Interviewer: What is the target?

Designer: It is an MSP domain-containing protein from Flavipsychrobacter stenotrophus, possibly just one domain of it. The site is mostly strands, with some loop residues, and mixes charged and nonpolar side chains.

Interviewer: Here is the target sequence: MSNSIPQVKLANVDSAHTTFATILTNPRLTTGLPNCKVTEFTISFTIKDGKTFGPYPTHGNMLTDEQKIVLKNIRNEHVRILVERINIRCDEQDFQPKNIVLDF

And here is the starting antibody Fv: VH: EVQLLESGPELVRLGASVKVSCKASGYTFTDNHMYWVKQSHGKSLEWIGYINPYDDRTSYNQKFKGKATLTVDKSSSTAFMHLNSLTSEDSAVYYCARDFKDPVSGKIDAYWGQGTSVTVSS VL: DIVMTQAAPSVPVTPGESVSISCRSSKSLDESDLVTYLYWFLQRPGQSPQLLIYRASNRASGVPDRFSGSGSGTAFTLRISKVEAEDVGVYYCMQDLTRQLTFGGGTKLDVK

Predicted complex (target, then binder):
């Protein structure tokens, strides 16, 4: 299984390091392919002291309002964002891309 | 309180079919995947597949493709597993299990049904 | 498929002793060095499986401190300090790296 699965990005970020503002401005997962869409994901936020918020199973491709509120409340922390259990659907087929890890 | 209540024991003939139910309560049924697991007598656990009640998307262990069919009825918060063309190797206890629900504390619970015994007789 | 191996099918124990149960996977269960998709379950006689440890080292809700998990990569250990009578049962490791779940063969805690 070495086939290339479509890449998924949170907030269209290409690097592992970003900002709170970048995430909140575009709080969605995208594939970059018009025939593919993210149908579900699970997201968690971990701060420096090891406290983890989530994991939050989520339908669709958007952070929920509750998740954005959590993120806003910890915006001044060093935050690791983990996106896991991602499903994308491309032309009626499902694929499970790699986890996404971002810091801010 | 989260509960998963499975249907009662089944005694079925070779070649027949059986449908096991798993009624969920104490949470929003569509928030979590439902997993099905087989345990043959004196043996380990085998994953059969899961269903996402939100969109009916399924995923199966290759071993059980064509044998098991997973469905849900959202109106009754019930998941179903249908087994066809039964053989003696299908005699087992079958569990439903819910995946992780987002607890405020960040700790994870898993919830299992009580198990449904299926006995296939000739 | 990822093969999960519990080499010991049974471990004898005297109440009050500590015991370790080993599990190996055929492939690393670490994802990007952040998450290890290894889980431990206890199945007591006549009962459904119960989650003890998730993601290698985290206790599930209500699980006593005497249970601890450790390990990464392909080698994992469940430790039970000061075994109690209620700890009798079969312990299974499970991986969920690929959403194609596989279980170890189980290790029975055999109370003497």
């Amino acid at each position: 299984m070495s086939n290339s699965i479509p890449q998924v990005k949170l907030a269209n970020v290409d690097s592992a390091h970003t900002t709170f503002a970048t995430i909140l401005t575009n709080p969605r997962l995208t594939t970059g392919l018009p025939n593919c869409k993210v149908t579900e994901f699970t997201i968690s936020f971990t701060i420096k002291d090891g406290k983890t918020f989530g994991p939050y199973p989520t339908h669709g491709n958007m952070l929920t309002d509750e998740q954005k509120i959590v993120l806003k409340n910890i915006r001044n922390e060093h935050v690791r964002i983990l996106v896991e259990r991602i499903n994308i659907r491309c032309d009626e087929q499902d694929f499970q891309p790699k986890n996404i890890v971002l810091d801010f | 309180e989260v509960q998963l209540l499975e249907s009662g024991p089944e005694l079925v003939r070779l070649g027949a079919s059986v449908k096991v139910s798993c009624k969920a309560s104490g949470y929003t049924f569509t928030d979590n995947h439902m997993y099905w697991v087989k345990q043959s007598h004196g043996k380990s656990l085998e994953w059969i597949g899961y269903i996402n009640p939100y969109d009916d998307r399924t995923s199966y262990n290759q071993k059980f493709k064509g044998k098991a069919t997973l469905t849900v009825d959202k109106s009754s918060s019930t998941a179903f597993m249908h087994l066809n063309s039964l053989t003696s190797e299908d005699s087992a206890v079958y569990y439903c299990a819910r995946d992780f629900k987002d607890p405020v504390s960040g700790k994870i619970d898993a919830y299992w049904g009580q198990g449904t015994s299926v006995t296939v007789s000739s | 498929d990822i093969v999960m191996t519990q080499a010991a099918p049974s471990v004898p124990v005297t109440p009050g002793e500590s015991v370790s149960i080993s599990c190996r996977s055929s492939k690393s269960l670490d994802e990007s060095d952040l998450v290890t998709y290894l889980y431990w379950f206890l199945q007591r006689p006549g009962q459904s499986p119960q989650l003890l440890i998730y993601r290698a080292s985290n206790r599930a809700s209500g699980v006593p401190d005497r249970f601890s998990g450790s390990g990464s990569g392909t080698a994992f250990t469940l430790r039970i300090s000061k075994v109690e009578a209620e700890d009798v049962g079969v312990y299974y490791c499970m991986q969920d790296l690929t959403r194609q779940l596989t279980f170890g063969g189980g290790t029975k805690l055999d109370v003497k």

How should we read the results?

Designer: All structures and outcomes here are model predictions, untested by experiment. Numbering is sequential along each chain. Antibody residues carry HC or LC, for heavy or light chain; unprefixed residues are the target's.

Interviewer: The first trial pairs HC K101Y and V104R, in CDR-H3. What happens?

Designer: The modelled interaction gets stronger. HC Lys101 has no steady contact, whereas tyrosine rests against Pro55 and Pro57, and aromatic rings suit proline surfaces. HC Pro103 also reaches Pro57, while HC Phe100 leaves Pro55. HC position 104 makes no lasting contact either way. Tyrosine is the likelier contributor, but the mutations aren't separated. Both enter the parent, our best design so far.

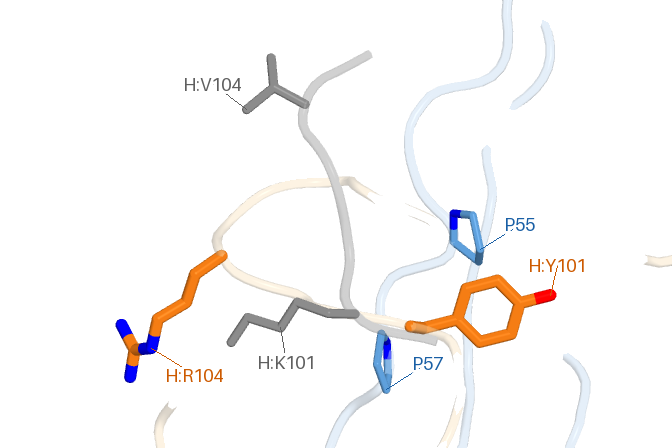
HC K101Y and V104R near Pro55 and Pro57, with old side chains gray, new ones orange and target residues blue. Only one of the repeated predictions is pictured each time, with dashes for its possible hydrogen bonds; the text goes by what most predictions agree on, which may be fewer bonds.

Interviewer: What about HC H33L in CDR-H1 with HC N52T in CDR-H2?

Designer: That pair is expected to reduce affinity. Both original residues hydrogen-bond to Glu40. Leucine cannot, and the shorter threonine only grazes it, probably leaving the carboxylate short of partners.

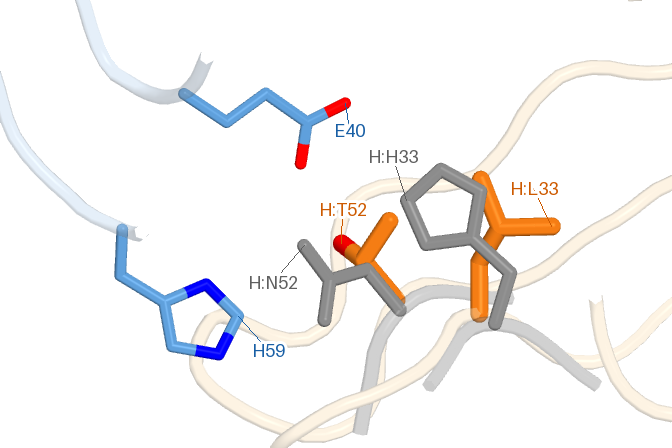
HC H33L and N52T with Glu40 and His59.

Interviewer: And HC Y54F with R57Y, both in CDR-H2?

Designer: Binding is predicted to diminish. Phenylalanine lies against His59 as tyrosine does. However, HC Arg57's salt bridge to Glu40 and its contact with Asn87 disappear, leaving the new ring against Asp94. I suspect the lost charge, though this trial doesn't isolate it.

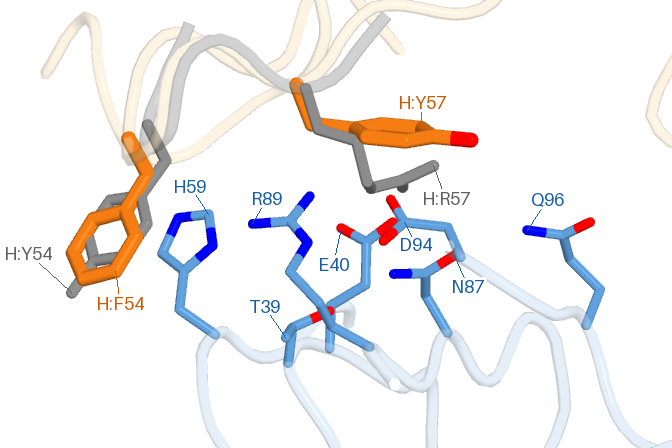
HC Y54F and R57Y with target residues including Glu40, His59, Asn87 and Asp94.

Interviewer: What does LC L97Y do in CDR-L3?

Designer: It is expected to enhance affinity, and joins the parent. Neither side chain steadily touches the target. Elsewhere, LC Asp33 gains a salt bridge to Arg80 and LC Glu31 a hydrogen bond to Asn99, although HC Asp55 approaches the like-charged Glu40. The ring may help indirectly by positioning the loops.

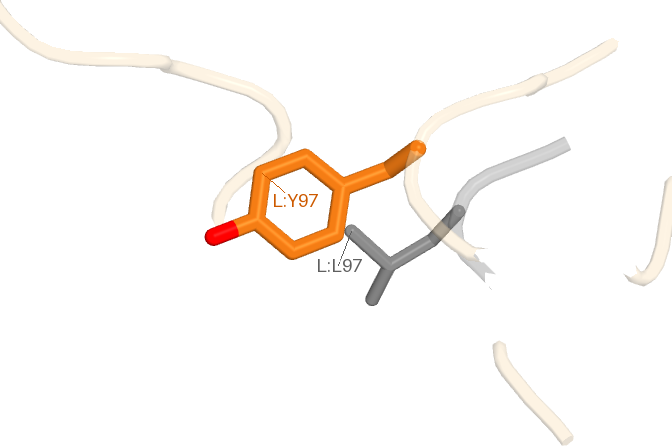
LC L97Y, with no target residue close enough to be drawn.

Interviewer: How does LC D33P fare in CDR-L1?

Designer: The design is less likely to bind, by the model. Proline trades the Arg80 salt bridge for contact with Val101. LC Glu31 also loses its hydrogen bond to Asn99, and contacts around Arg85 rearrange, so the rigid residue may be reshaping the loop.

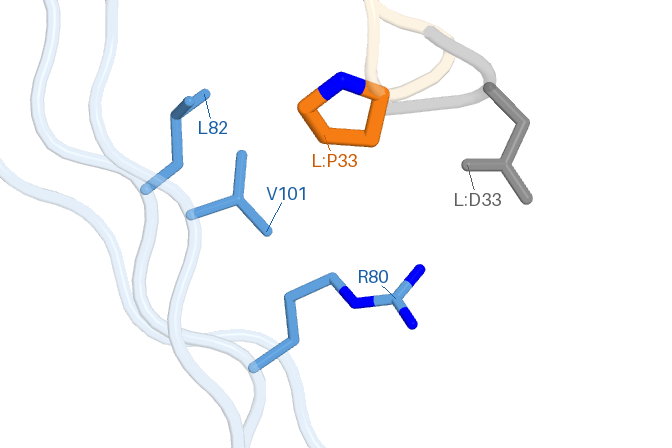
LC D33P near Arg80, Leu82 and Val101, with the old binder laid onto the new pose.

Interviewer: And LC E31M, in the same loop?

Designer: The modelled interaction gets weaker. Methionine still touches Asn99 but loses glutamate's hydrogen bond. That amide seems to prefer a polar partner.

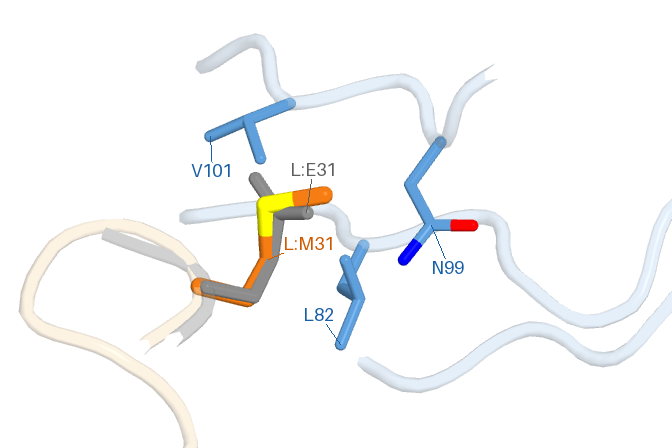
LC E31M with Leu82, Asn99 and Val101.

Interviewer: What comes of LC L34S?

Designer: It is predicted to diminish binding. Leucine sits against Thr46 and Arg80. Serine gives up that packing and hydrogen-bonds to Asn99, while LC Glu31 loses its own bond there. The exchange apparently doesn't repay the lost nonpolar bulk.

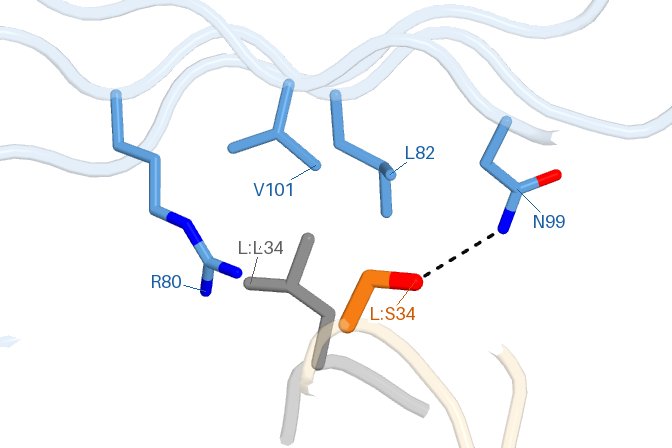
LC L34S near Arg80, Asn99 and Val101, with the old binder laid onto the new pose.

Interviewer: Suppose we combine HC N52Y and LC S32Q?

Designer: Expected affinity falls. Glutamine hydrogen-bonds to Arg80, which serine only brushes, and touches Val101. But tyrosine replaces asparagine's hydrogen bond to Glu40 with packing against Glu40 and His59, and HC Thr30 loses its backbone bond to His59. The ring may be too bulky, though either mutation could contribute.

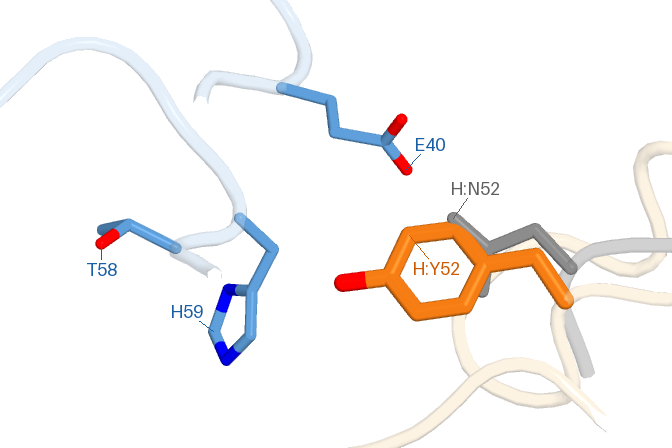
HC N52Y with Glu40, Thr58 and His59.

Interviewer: What about LC D33L with LC R99H in CDR-L3?

Designer: Predicted binding is about the same, so the parent stays. Leucine gives up the Arg80 salt bridge. Histidine keeps arginine's contact with Arg85 and adds Gln96, while HC Tyr35 gains a hydrogen bond to Arg85. Gains and losses may cancel, or both may be small.

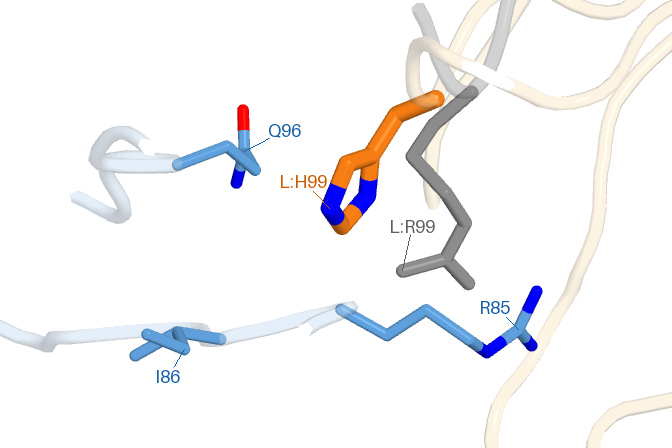
LC R99H with Arg85, Ile86 and Gln96.

Interviewer: And LC D33E alone?

Designer: The modelled interaction is essentially unchanged, and the parent keeps aspartate. The longer glutamate finds no steady contact, but LC Ser32 gains a backbone hydrogen bond to Arg80 and touches Val101. The salt bridge therefore looks replaceable.

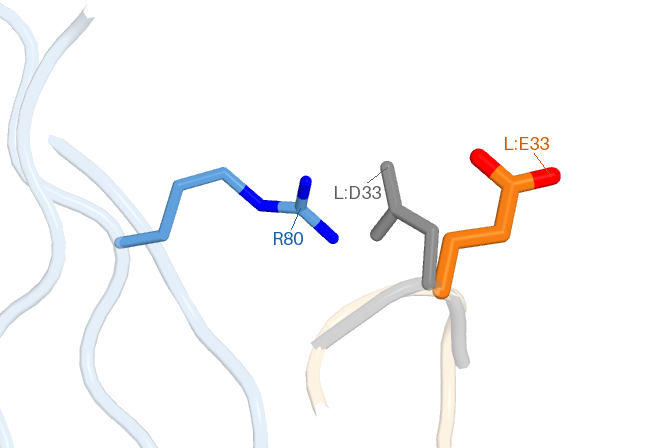
LC D33E with Arg80.

Interviewer: What does LC Q100P do in CDR-L3?

Designer: It is predicted to boost binding, and is carried forward. Neither residue holds a contact with the target. However, HC Tyr101 now lies against Thr42 and Glu84 and hydrogen-bonds to the latter. HC Asp55 is no longer close to Glu40, while LC Arg99 leaves Arg85. Proline may stiffen its loop in a way that helps seat the heavy chain.

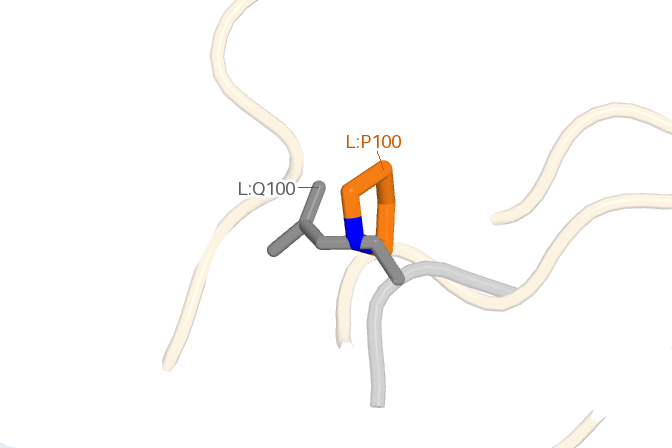
LC Q100P, with no target residue near enough to be drawn.

Interviewer: What happens with HC Y101Q?

Designer: The modelled interaction gets much weaker. Tyrosine spans Thr42, Pro55, Pro57, Glu84 and Arg85, with its hydrogen bond to Glu84. Glutamine retains only Pro55, and HC Ile108 loses its contact there. This lone mutation suggests that the broad ring is a central anchor.

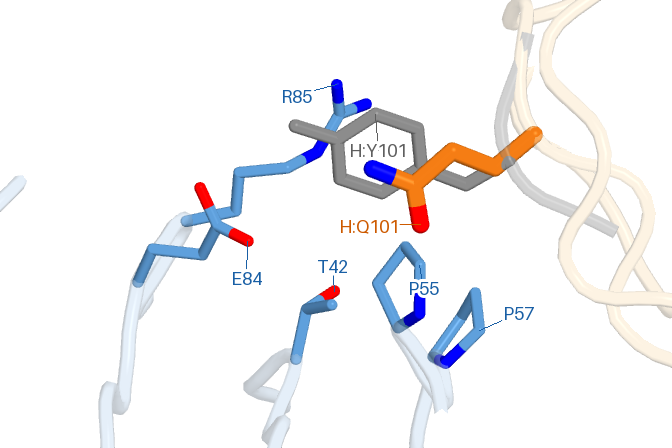
HC Y101Q with Thr42, Pro55, Pro57, Glu84 and Arg85.

Interviewer: And HC Y54K with LC D33N?

Designer: Together they are expected to reduce affinity. Lysine still touches His59, but HC Thr30's backbone bond there goes. Neutral asparagine loses the salt bridge to Arg80, and LC Ser32 its hydrogen bond to that residue. Both regions seem to loosen, so I can't assign the loss to either mutation.

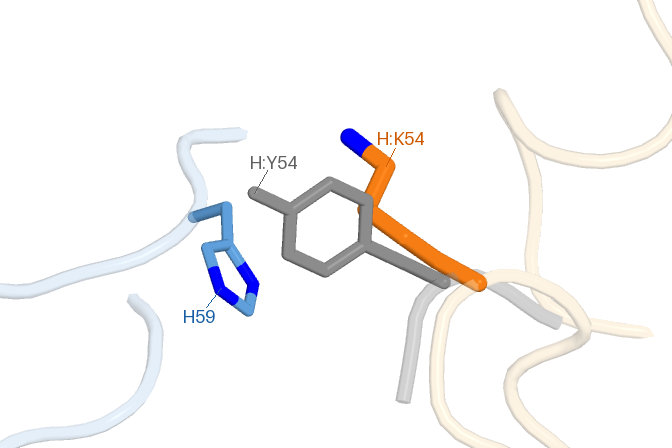
HC Y54K with His59.

Interviewer: How about HC R57L with HC I108A in CDR-H3?

Designer: By the model, this design is less likely to bind. Leucine stays against Asn87 and Asp94 but lacks arginine's Glu40 salt bridge and Asn87 hydrogen bond. Alanine loses isoleucine's contact with Pro55, and HC Tyr101 comes away from Thr42 and Glu84. Either mutation could be costly.

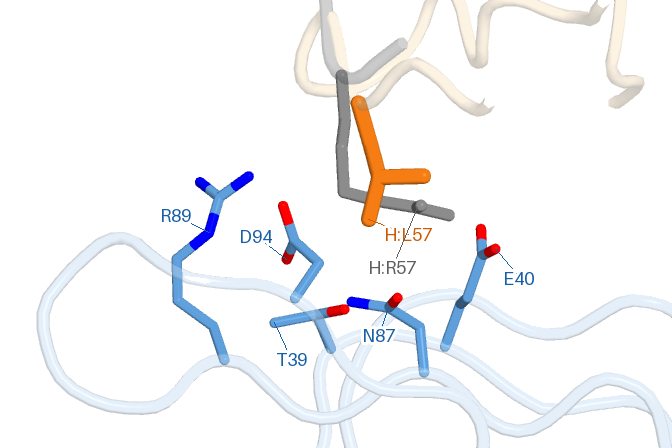
HC R57L with target residues including Glu40, Asn87 and Asp94.

Interviewer: And HC R57Y by itself?

Designer: Predicted binding diminishes. Tyrosine rests against Glu40, Asn87 and Arg89, but the salt bridge and hydrogen bond are gone. Packing apparently cannot replace a positive charge here, which fits the earlier pairs that remove this arginine.

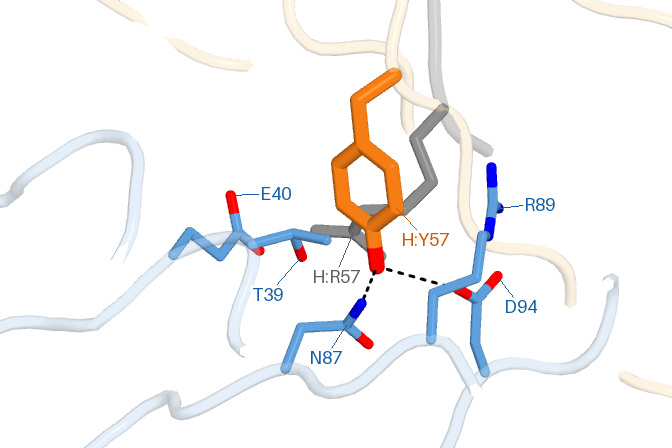
HC R57Y with target residues including Glu40, Asn87 and Arg89.

Interviewer: Which design is best overall?

Designer: The one carrying HC K101Y and V104R with LC L97Y and Q100P. Its predicted binding is far stronger than the start's, and its modelled interface is confident.

Its sequence is: VH: EVQLLESGPELVRLGASVKVSCKASGYTFTDNHMYWVKQSHGKSLEWIGYINPYDDRTSYNQKFKGKATLTVDKSSSTAFMHLNSLTSEDSAVYYCARDFYDPRSGKIDAYWGQGTSVTVSS VL: DIVMTQAAPSVPVTPGESVSISCRSSKSLDESDLVTYLYWFLQRPGQSPQLLIYRASNRASGVPDRFSGSGSGTAFTLRISKVEAEDVGVYYCMQDYTRPLTFGGGTKLDVK

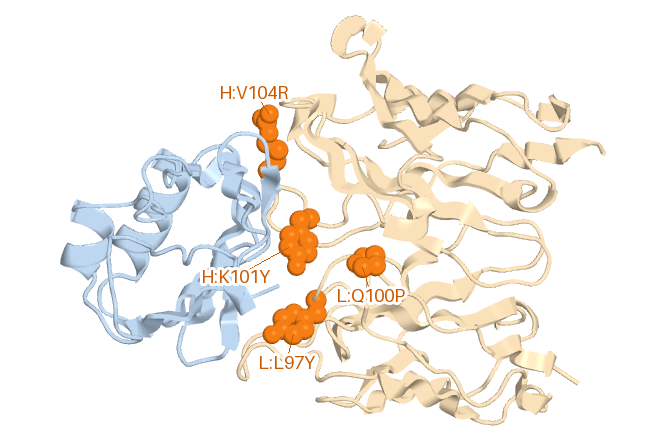
The final complex, with the target pale blue, the binder pale orange and side chains that differ from the start as orange spheres.

Interviewer: So what does this target want from a binder?

Designer: The predictions favor tyrosine at HC 101, covering Pro55 and Pro57 and hydrogen-bonding to Glu84. Around Glu40 they favor a positive HC Arg57 and the hydrogen-bond donors HC His33 and Asn52, although those donors are only changed alongside other mutations. In CDR-L1, they favor a polar LC Glu31 for Asn99 and a bulky, nonpolar LC Leu34 against Thr46 and Arg80. LC Tyr97 and Pro100 seem to help without touching the target.

The best design also pairs Arg85 with HC Asp99 and LC Asp96, and Glu84 with LC Arg55, though no trial changes those residues. LC position 33 tolerates glutamate but disfavors proline. Above all, the predictions argue against losing the HC Tyr101 ring or trading Glu40's polar partners for packing alone.